Target, Inhibitor of growth protein N-terminal histone-binding domain-containing protein from Neoptera: MTSPLYLEQYLDSLEHLPTELQRNFTLMRELDSRAQVLMKTIDAQADEYLRNQKNFTPEQTKEQLEKIQNLFNKAKEYGDDKVQLAIQTYELVDKHIRRLDSDLARFESEIQDKAASSRNQEETQVGKS

Starting nanobody, numbered sequentially along the chain: QVQLQESGGGLVQAGGSLRLSCAASGSISDFAIMGWYRQAPGKQRELVAHSASSGTTDYADSVKGRFTISRDNAKNTVYLQMNSLKPEDTAVYYCNAALLLRGAKPVDYWGQGTQVTVSS

A model of the two together, with the target as the first chain:
Amino acid sequence: MTSPLYLEQYLDSLEHLPTELQRNFTLMRELDSRAQVLMKTIDAQADEYLRNQKNFTPEQTKEQLEKIQNLFNKAKEYGDDKVQLAIQTYELVDKHIRRLDSDLARFESEIQDKAASSRNQEETQVGKS
Amino acid sequence: QVQLQESGGGLVQAGGSLRLSCAASGSISDFAIMGWYRQAPGKQRELVAHSASSGTTDYADSVKGRFTISRDNAKNTVYLQMNSLKPEDTAVYYCNAALLLRGAKPVDYWGQGTQVTVSS
């Protein structure tokens, strides 16, 4: 029994899904690692600031606090990008599910049309008799 | 601009070993992933192994235990040690490096490929 070409093409597209998912999960772990490194850098710079704050002018204090704030903002960017990547990963899986639903509905309709045609031909033959 | 230069491919008898190298040239040094894909004639390109800059590694099931990926972040270089080679490992091997831009936008760079042929 041969399957329709569109179902065979769908199965071929599924062969790559696990690899694409694994890559996305690896990228999420990379974003987590980058944020972790920034948090260590923030801890180090906060310690330096606290040890030396009496030696800083008001302008140097402002510069140091702005530097630390910029590192926090960058860490937040990694977190936001991780959320975006999770959304992209969900959409990837959802796309495959929606295509399967569409292909199965098409296949079921084709079988019903074939069965209806056969029944109509049989009924027409009997009616002439 | 980034260029990936592969080396180490060739012809080897089954059971033998090869070591592939790939160096990224250019000003970019913070690739999130570097790794190897392969493509045999008439087949789709498939992942062989990749290494994240954090040290996470992943392998295709068909090469686990035989291949080892390693990465030198300071040199922007990735290596693939291929042991216990089989004729089904015959393929063109491609180096891949990926940046991850803001908005979770990966940008992929690819090498030209190096032929690995495993004879029986």
């Amino acid at each position: 029994m041969t399957s329709p070409l569109y179902l065979e093409q769908y199965l071929d597209s599924l062969e790559h899904l696990p690899t694409e998912l694994q890559r996305n999960f690896t990228l999420m772990r990379e974003l987590d690692s980058r944020a972790q490194v920034l948090m260590k850098t923030i801890d180090a710079q906060a310690d330096e600031y606290l040890r030396n704050q009496k030696n800083f002018t008001p302008e140097q204090t402002k510069e140091q606090l702005e530097k630390i704030q910029n590192l926090f903002n960058k860490a937040k960017e990694y977190g936001d990008d991780k959320v975006q990547l999770a959304i992209q990963t969900y959409e990837l899986v959802d796309k495959h599910i929606r295509r399967l639903d569409s292909d199965l509905a098409r296949f079921e309709s084709e079988i019903q049309d074939k069965a209806a045609s056969s029944r109509n031909q049989e009924e027409t033959q009997v009616g002439k008799s | 601009q980034v260029q990936l230069q592969e080396s180490g491919g060739g012809l080897v008898q089954a059971g033998g070993s090869l070591r592939l190298s790939c160096a990224a040239s250019g000003s970019i040094s913070d690739f999130a992933i570097m790794g190897w894909y392969r493509q045999a004639p008439g087949k789709q390109r498939e992942l062989v192994a990749h290494s994240a800059s954090s040290g996470t590694t992943d392998y295709a099931d068909s090469v686990k235990g035989r291949f080892t990926i390693s990465r030198d972040n300071a040199k922007n270089t990735v290596y693939l040690q291929m042991n216990s080679l089989k004729p089904e490992d015959t393929a063109v091997y491609y180096c891949n490096a990926a940046l991850l831009l803001r908005g979770a936008k990966p940008v992929d760079y690819w090498g030209q490929g190096t032929q690995v042929t495993v004879s029986s």

All structures and effects on binding described here were computational predictions, not measurements.

## Candidate 1: D108Q

D108Q was expected to give a weaker binder than its parent, the starting nanobody. Asp108 in CDR3 had formed a salt bridge with the target's Arg23. Glutamine only rested against that arginine, and the binder's His50 lost its own contact with it. This suggested that the negative charge at position 108 mattered.

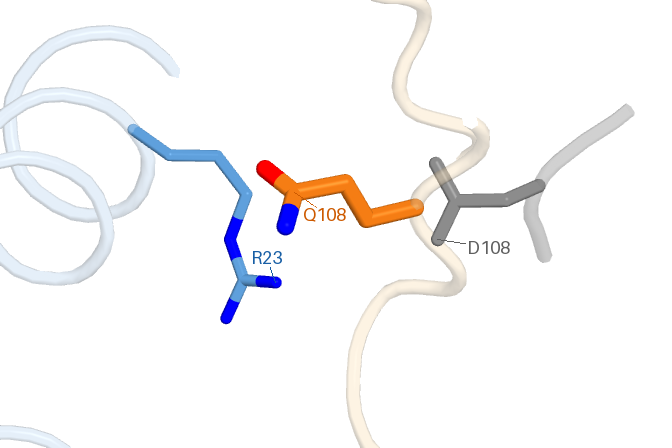
D108Q beside target Arg23, with the old side chain in gray, the new one in orange and the target's residues in blue. Throughout, dashed lines are the polar contacts of just the one model drawn; some don't hold up in repeat predictions, and the text doesn't count them.

## Candidate 2: F31A/S53R/S54K

With F31A/S53R/S54K, predicted binding weakened. The CDR2 serines had been hydrogen-bonded to the target's Glu30. Arg53 hardly reached it, and Lys54 bonded to target Ser33 instead, although the binder's Leu100 picked up contact with Glu30. Position 31 had no stable contact before or after. Positive charges near the glutamate apparently did not make up for the lost serine bonds.

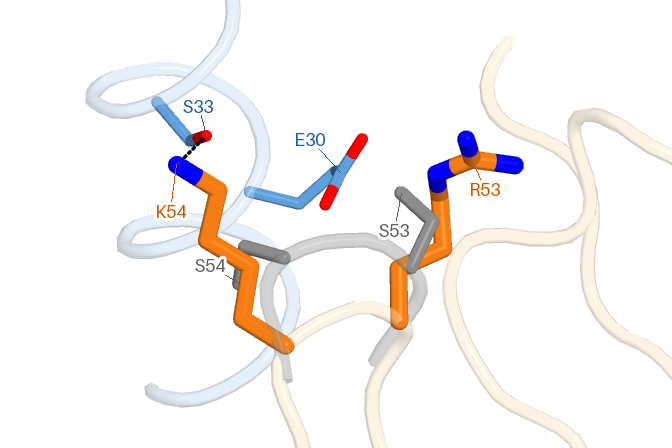
S53R and S54K with target Glu30 and Ser33.

## Candidate 3: D30N/S54L/A104M

D30N/S54L/A104M was expected to bind about as well as the parent and was not kept. Leu54 gave up the side-chain hydrogen bond to target Glu30 but retained the backbone one and lay against Glu30 and Arg34. Met104 lost the backbone bond to target Gln88, which the binder's Lys105 now contacted, and Asn30 lost a marginal contact with Arg34. New packing may have offset the missing bonds.

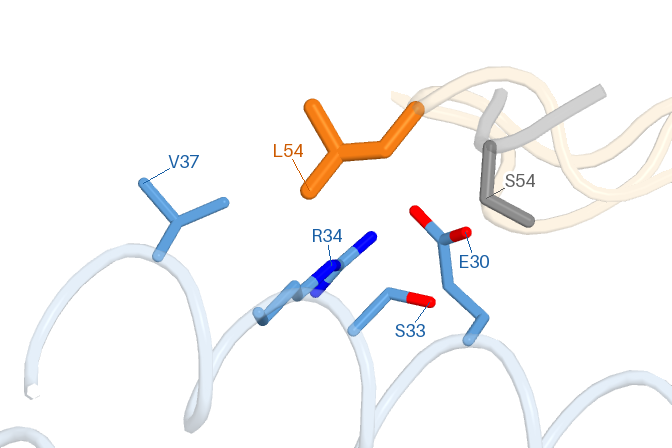
S54L among target Glu30, Ser33, Arg34 and Val37.

## Candidate 4: F31V

The replacement F31V left expected binding essentially unchanged, so the parent stayed. Neither side chain at this CDR1 position engaged the target steadily, which probably explained the tolerance. The binder's Asp58 lost its hydrogen bond to target Thr26 at no evident cost.

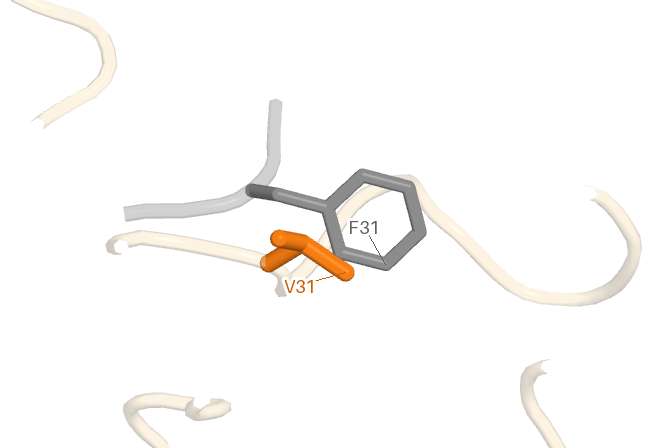
F31V, with no target residue near enough to be drawn.

## Candidate 5: D30Y/I33N/A104F

A far weaker binder was expected from D30Y/I33N/A104F. No reliable complex emerged, leaving only the old contacts as clues. Ile33 had sat against target Thr26 and Leu27, the backbone of Ala104 had bonded to target Gln88, and Asp30 had grazed target Arg34. A polar asparagine could have spoiled the hydrophobic contact, but either new aromatic ring might also have interfered.

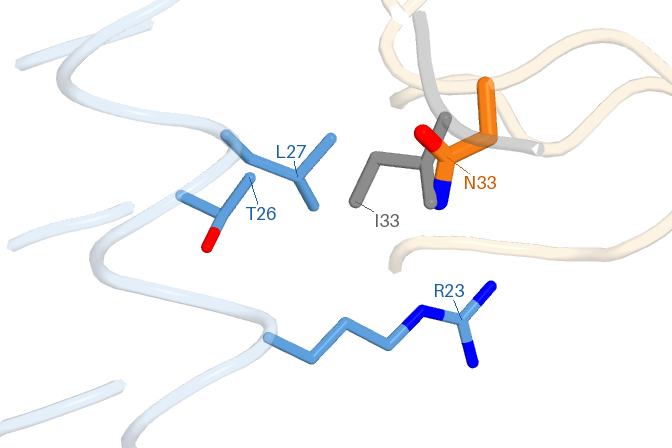
I33N near target Arg23, Thr26 and Leu27.

## Candidate 6: S54P/R102H/D108S

S54P/R102H/D108S was also expected to be a much weaker binder, and its position on the target was uncertain. The replacements removed the charges that had paired Arg102 with target Glu77 and Asp81, and Asp108 with target Arg23. Proline also lacked the hydroxyl and backbone NH that Ser54 could offer target Glu30. Any of these losses could have contributed.

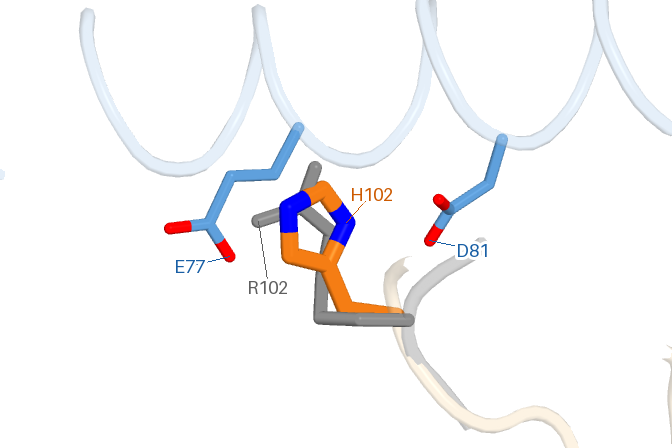
R102H with target Glu77 and Asp81.

## Candidate 7: D30G/L100A/R102K

Predicted binding fell sharply with D30G/L100A/R102K, and no dependable arrangement was found. Alanine was probably too short to cover target Leu27 and Leu31 as Leu100 had. Lysine kept the charge of Arg102 but lacked the broad guanidinium group that had engaged target Glu77 and Asp81, while Gly30 may have loosened CDR1. These effects could not be separated.

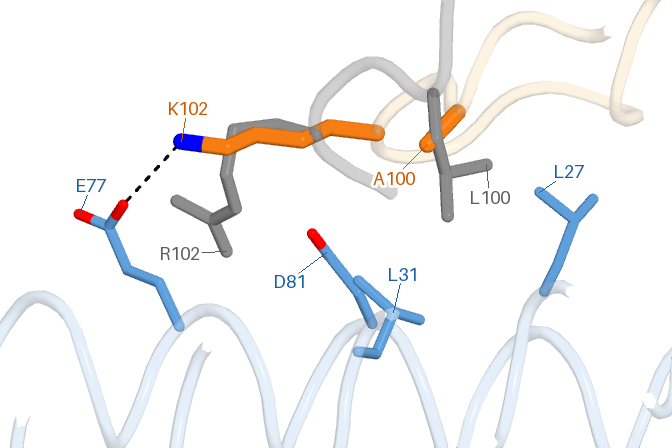
L100A and R102K with target Leu27, Leu31, Glu77 and Asp81.

## Candidate 8: S53D/R102P/D108F

The S53D/R102P/D108F candidate was expected to be a weaker binder than the parent. Pro102 lay against target Glu77 and Tyr78, and Phe108 against target Arg23 and Leu27, but the salt bridges from these positions were gone. Asp53 lost the hydrogen bond to target Glu30 and brought a like charge near it. Packing seemed a poor substitute for those polar pairings, even with a new backbone bond from Leu100 to target Arg34.

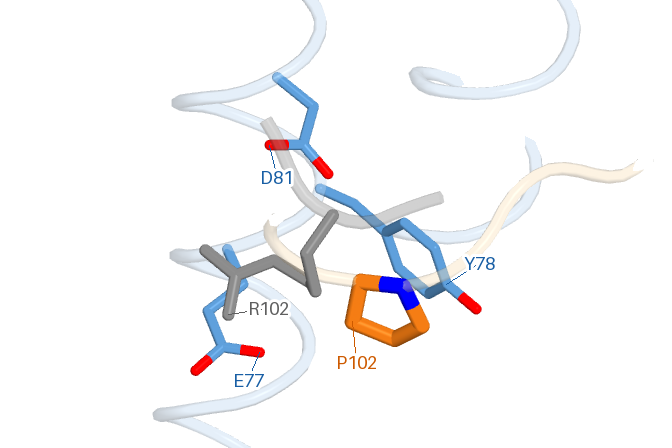
R102P near target Glu77, Tyr78 and Asp81, with the old binder laid onto the new pose.

## Candidate 9: L100S/G103A/D108N

L100S/G103A/D108N was predicted to bind far more weakly and could not be placed reliably. Serine removed the hydrophobic side chain facing target Leu27 and Leu31, and asparagine removed the charge facing target Arg23, both plausible causes. Gly103 had made no stable contact, though alanine might have restricted the loop's shape.

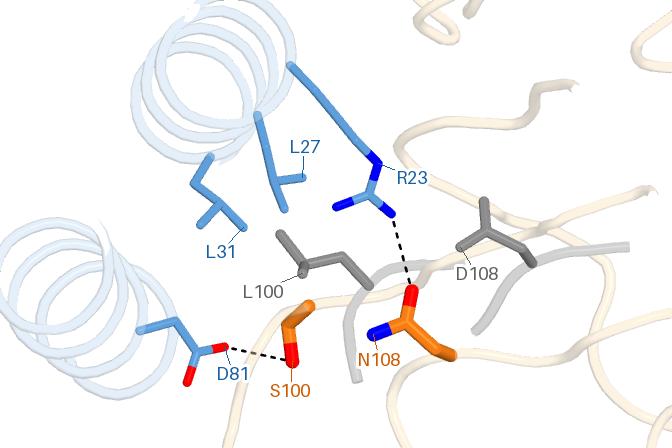
L100S and D108N with target Arg23, Leu27, Leu31 and Asp81.

## Candidate 10: A32Q/G103L

A32Q/G103L made little difference to expected binding and was not carried forward. Gln32 settled against target Leu27, which alanine had only brushed, and Leu103 just reached target Asp81 and Gln84. Meanwhile, the binder's His50 and Leu100 lost their packing with target Arg23 and Leu31, respectively, and Asp58 lost its bond to target Thr26. Gains and losses may have cancelled.

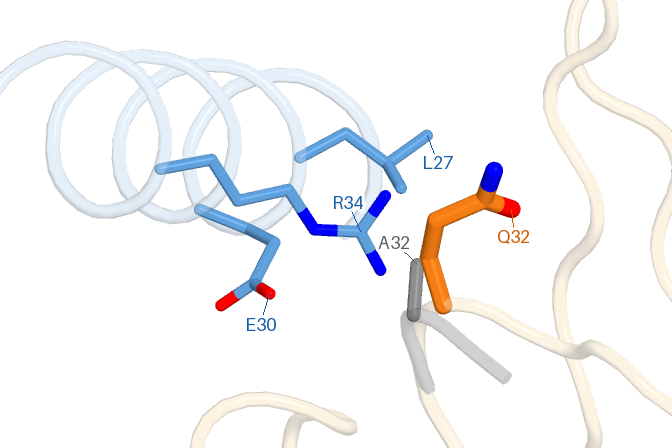
A32Q beside target Leu27, Glu30 and Arg34.

## Candidate 11: D30R/F31E/R102Y

D30R/F31E/R102Y was expected to make a far weaker binder, with no trustworthy complex to inspect. Tyrosine could not reproduce the salt bridges from Arg102 to target Glu77 and Asp81. Arg30 might also have been repelled by target Arg34, while the role of the binder's Glu31 was unclear.

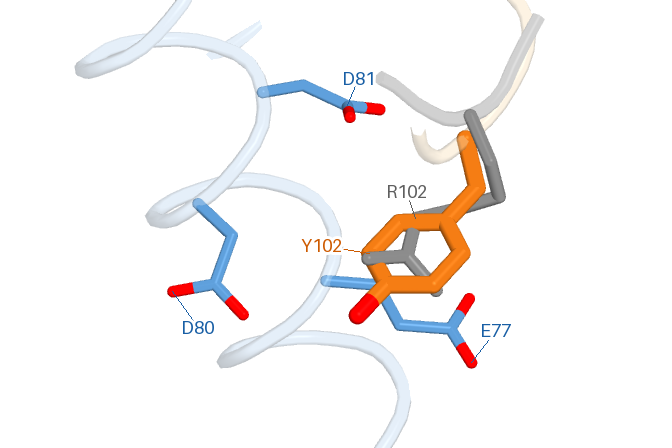
R102Y near target Glu77, Asp80 and Asp81.

## Candidate 12: R102S

On its own, R102S was expected to yield a weaker binder. The short, neutral serine only skimmed target Asp81, whereas arginine had lain along Glu77 and Asp81 and paired with their charges. This isolated the value of Arg102, most likely its combination of reach and positive charge.

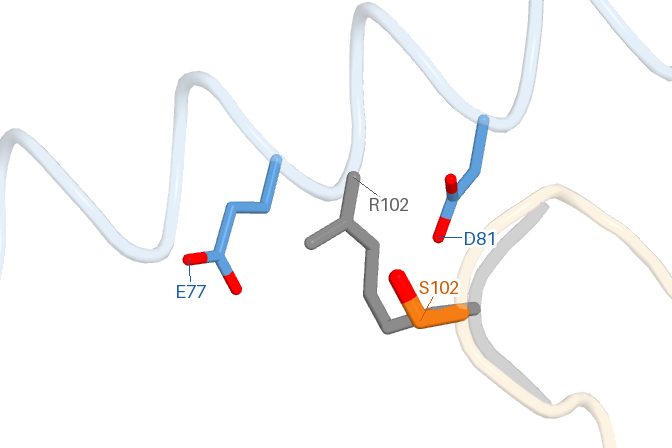
R102S with target Glu77 and Asp81.

## Candidate 13: T56I

T56I was expected to be a stronger binder and replaced the starting nanobody as the parent. Thr56 in CDR2 had rested on target Arg29, and isoleucine kept that contact while also reaching target Thr26. Exchanging a hydroxyl for a larger nonpolar group, with the branched shape preserved, probably improved the fit against the helix.

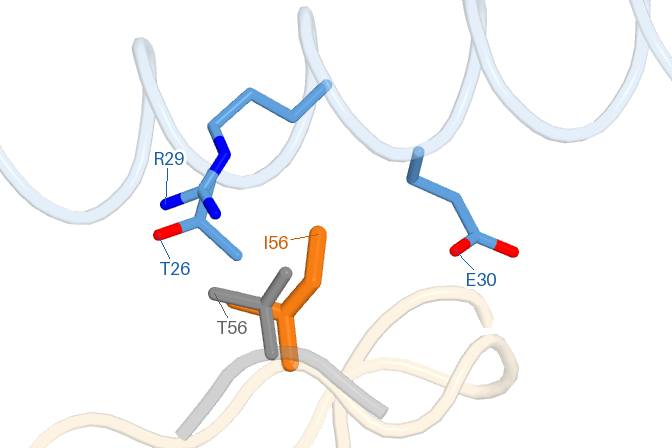
T56I beside target Thr26, Arg29 and Glu30.

## Candidate 14: S53H/D58E

Adding S53H/D58E strengthened predicted binding, and both replacements were carried forward. In the T56I parent, Asp58 had hydrogen-bonded to target Gln22 and Thr26. The longer Glu58 kept Gln22, let go of Thr26 and formed a salt bridge with target Arg29, and the binder's His50 gained contact with Gln22. His53 lost the bond to target Glu30, only brushing it and Arg34. The salt bridge was a plausible source of the gain, but neither replacement was tested alone.

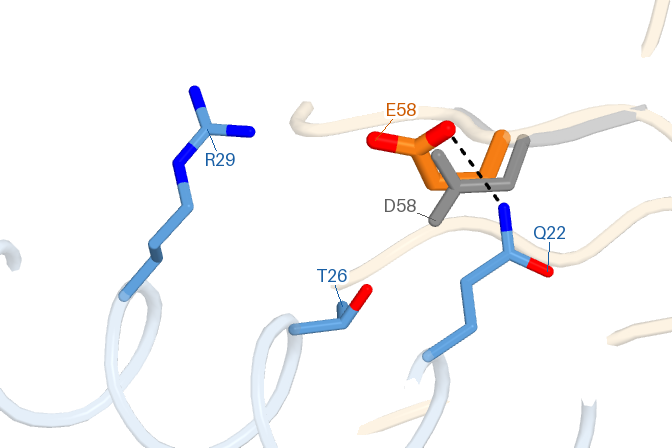
D58E with target Gln22, Thr26 and Arg29.

## Candidate 15: S54N/E58H/A98Y

S54N/E58H/A98Y was expected to be a weaker binder than the new parent and was dropped. His58 lost the salt bridge to target Arg29 and the hydrogen bond to Gln22, and Asn54 lost the side-chain bond to target Glu30. Tyr98 met target Arg23 and Leu27 and bonded to Asn24, while the binder's Phe31 gained contact with target Leu31, Arg34 and Tyr78. However, Leu100 left target Leu31, and Gly103 lost backbone bonds to target Asp81 and Gln88. The added aromatic contacts apparently did not cover these losses.

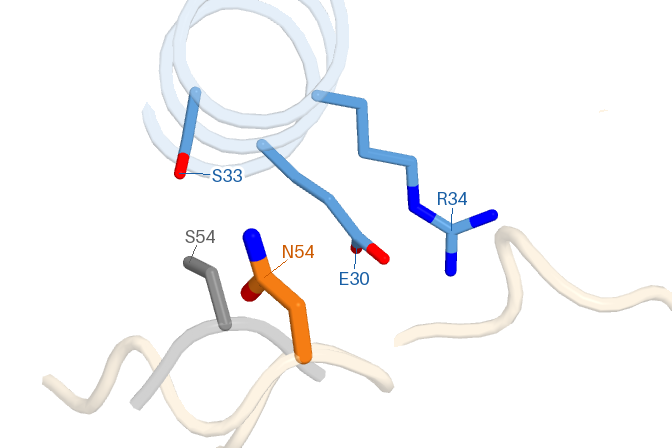
S54N near target Glu30, Ser33 and Arg34.

## Candidate 16: A32Y/A98L/P106A

A stronger binder was expected from A32Y/A98L/P106A, and all three replacements were kept. Ala32 and Ala98 had scarcely reached the target. Tyr32 now spread across its Leu27, Glu30, Leu31 and Arg34, and Leu98 lay against its Arg23 and Leu27. Position 106 stayed at the fringe of Arg23. Filling the space around Leu27 was the likeliest explanation, though no single replacement could be credited.

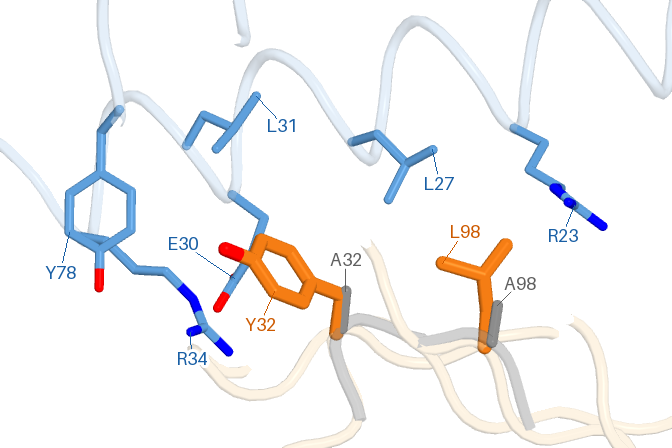
A32Y and A98L with target Arg23, Leu27, Glu30, Leu31, Arg34 and Tyr78.

## The resulting design

Candidate 16 was the best overall, carrying A32Y/S53H/T56I/D58E/A98L/P106A. Its interface was confidently modelled, and it was expected to be a far stronger binder than the starting nanobody.

Final sequence: QVQLQESGGGLVQAGGSLRLSCAASGSISDFYIMGWYRQAPGKQRELVAHSAHSGITEYADSVKGRFTISRDNAKNTVYLQMNSLKPEDTAVYYCNALLLLRGAKAVDYWGQGTQVTVSS

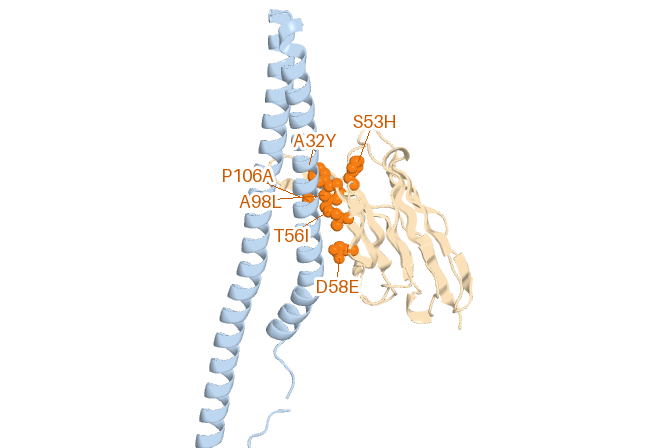
The whole final complex, with the target in pale blue, the binder in pale orange and side chains that differ from the start as orange spheres.

## What the predictions favored

The predictions favored hydrophobic cover over the target helix around Thr26, Leu27 and Leu31. The binder's Ile33 and Leu100 supplied it from the start, later joined by an aromatic ring at 32 and leucine at 98, with isoleucine at 56 against target Arg29.

Around that patch they favored complementary charges: arginine at binder position 102 for target Glu77 and Asp81, aspartate at 108 for Arg23, and glutamate at 58 for Arg29. In the final model, the binder's Asp30 also paired with target Arg34. Hydrogen bonds ran from His50 to target Thr26, from Ser54 to target Glu30, and from the CDR3 backbone at Gly103 and Ala104 to the target's Asp81 and Gln88 region.

The predictions argued against giving up the charges at 102 and 108, even for extra packing. On the less certain evidence of combined replacements, they also disfavored shrinking Leu100, making Ile33 polar, removing the acid at 58 and placing charged residues at 53 and 54. The gains came with larger side chains that extended the contacts while the hydrophobic core and the CDR3 charges stayed in place.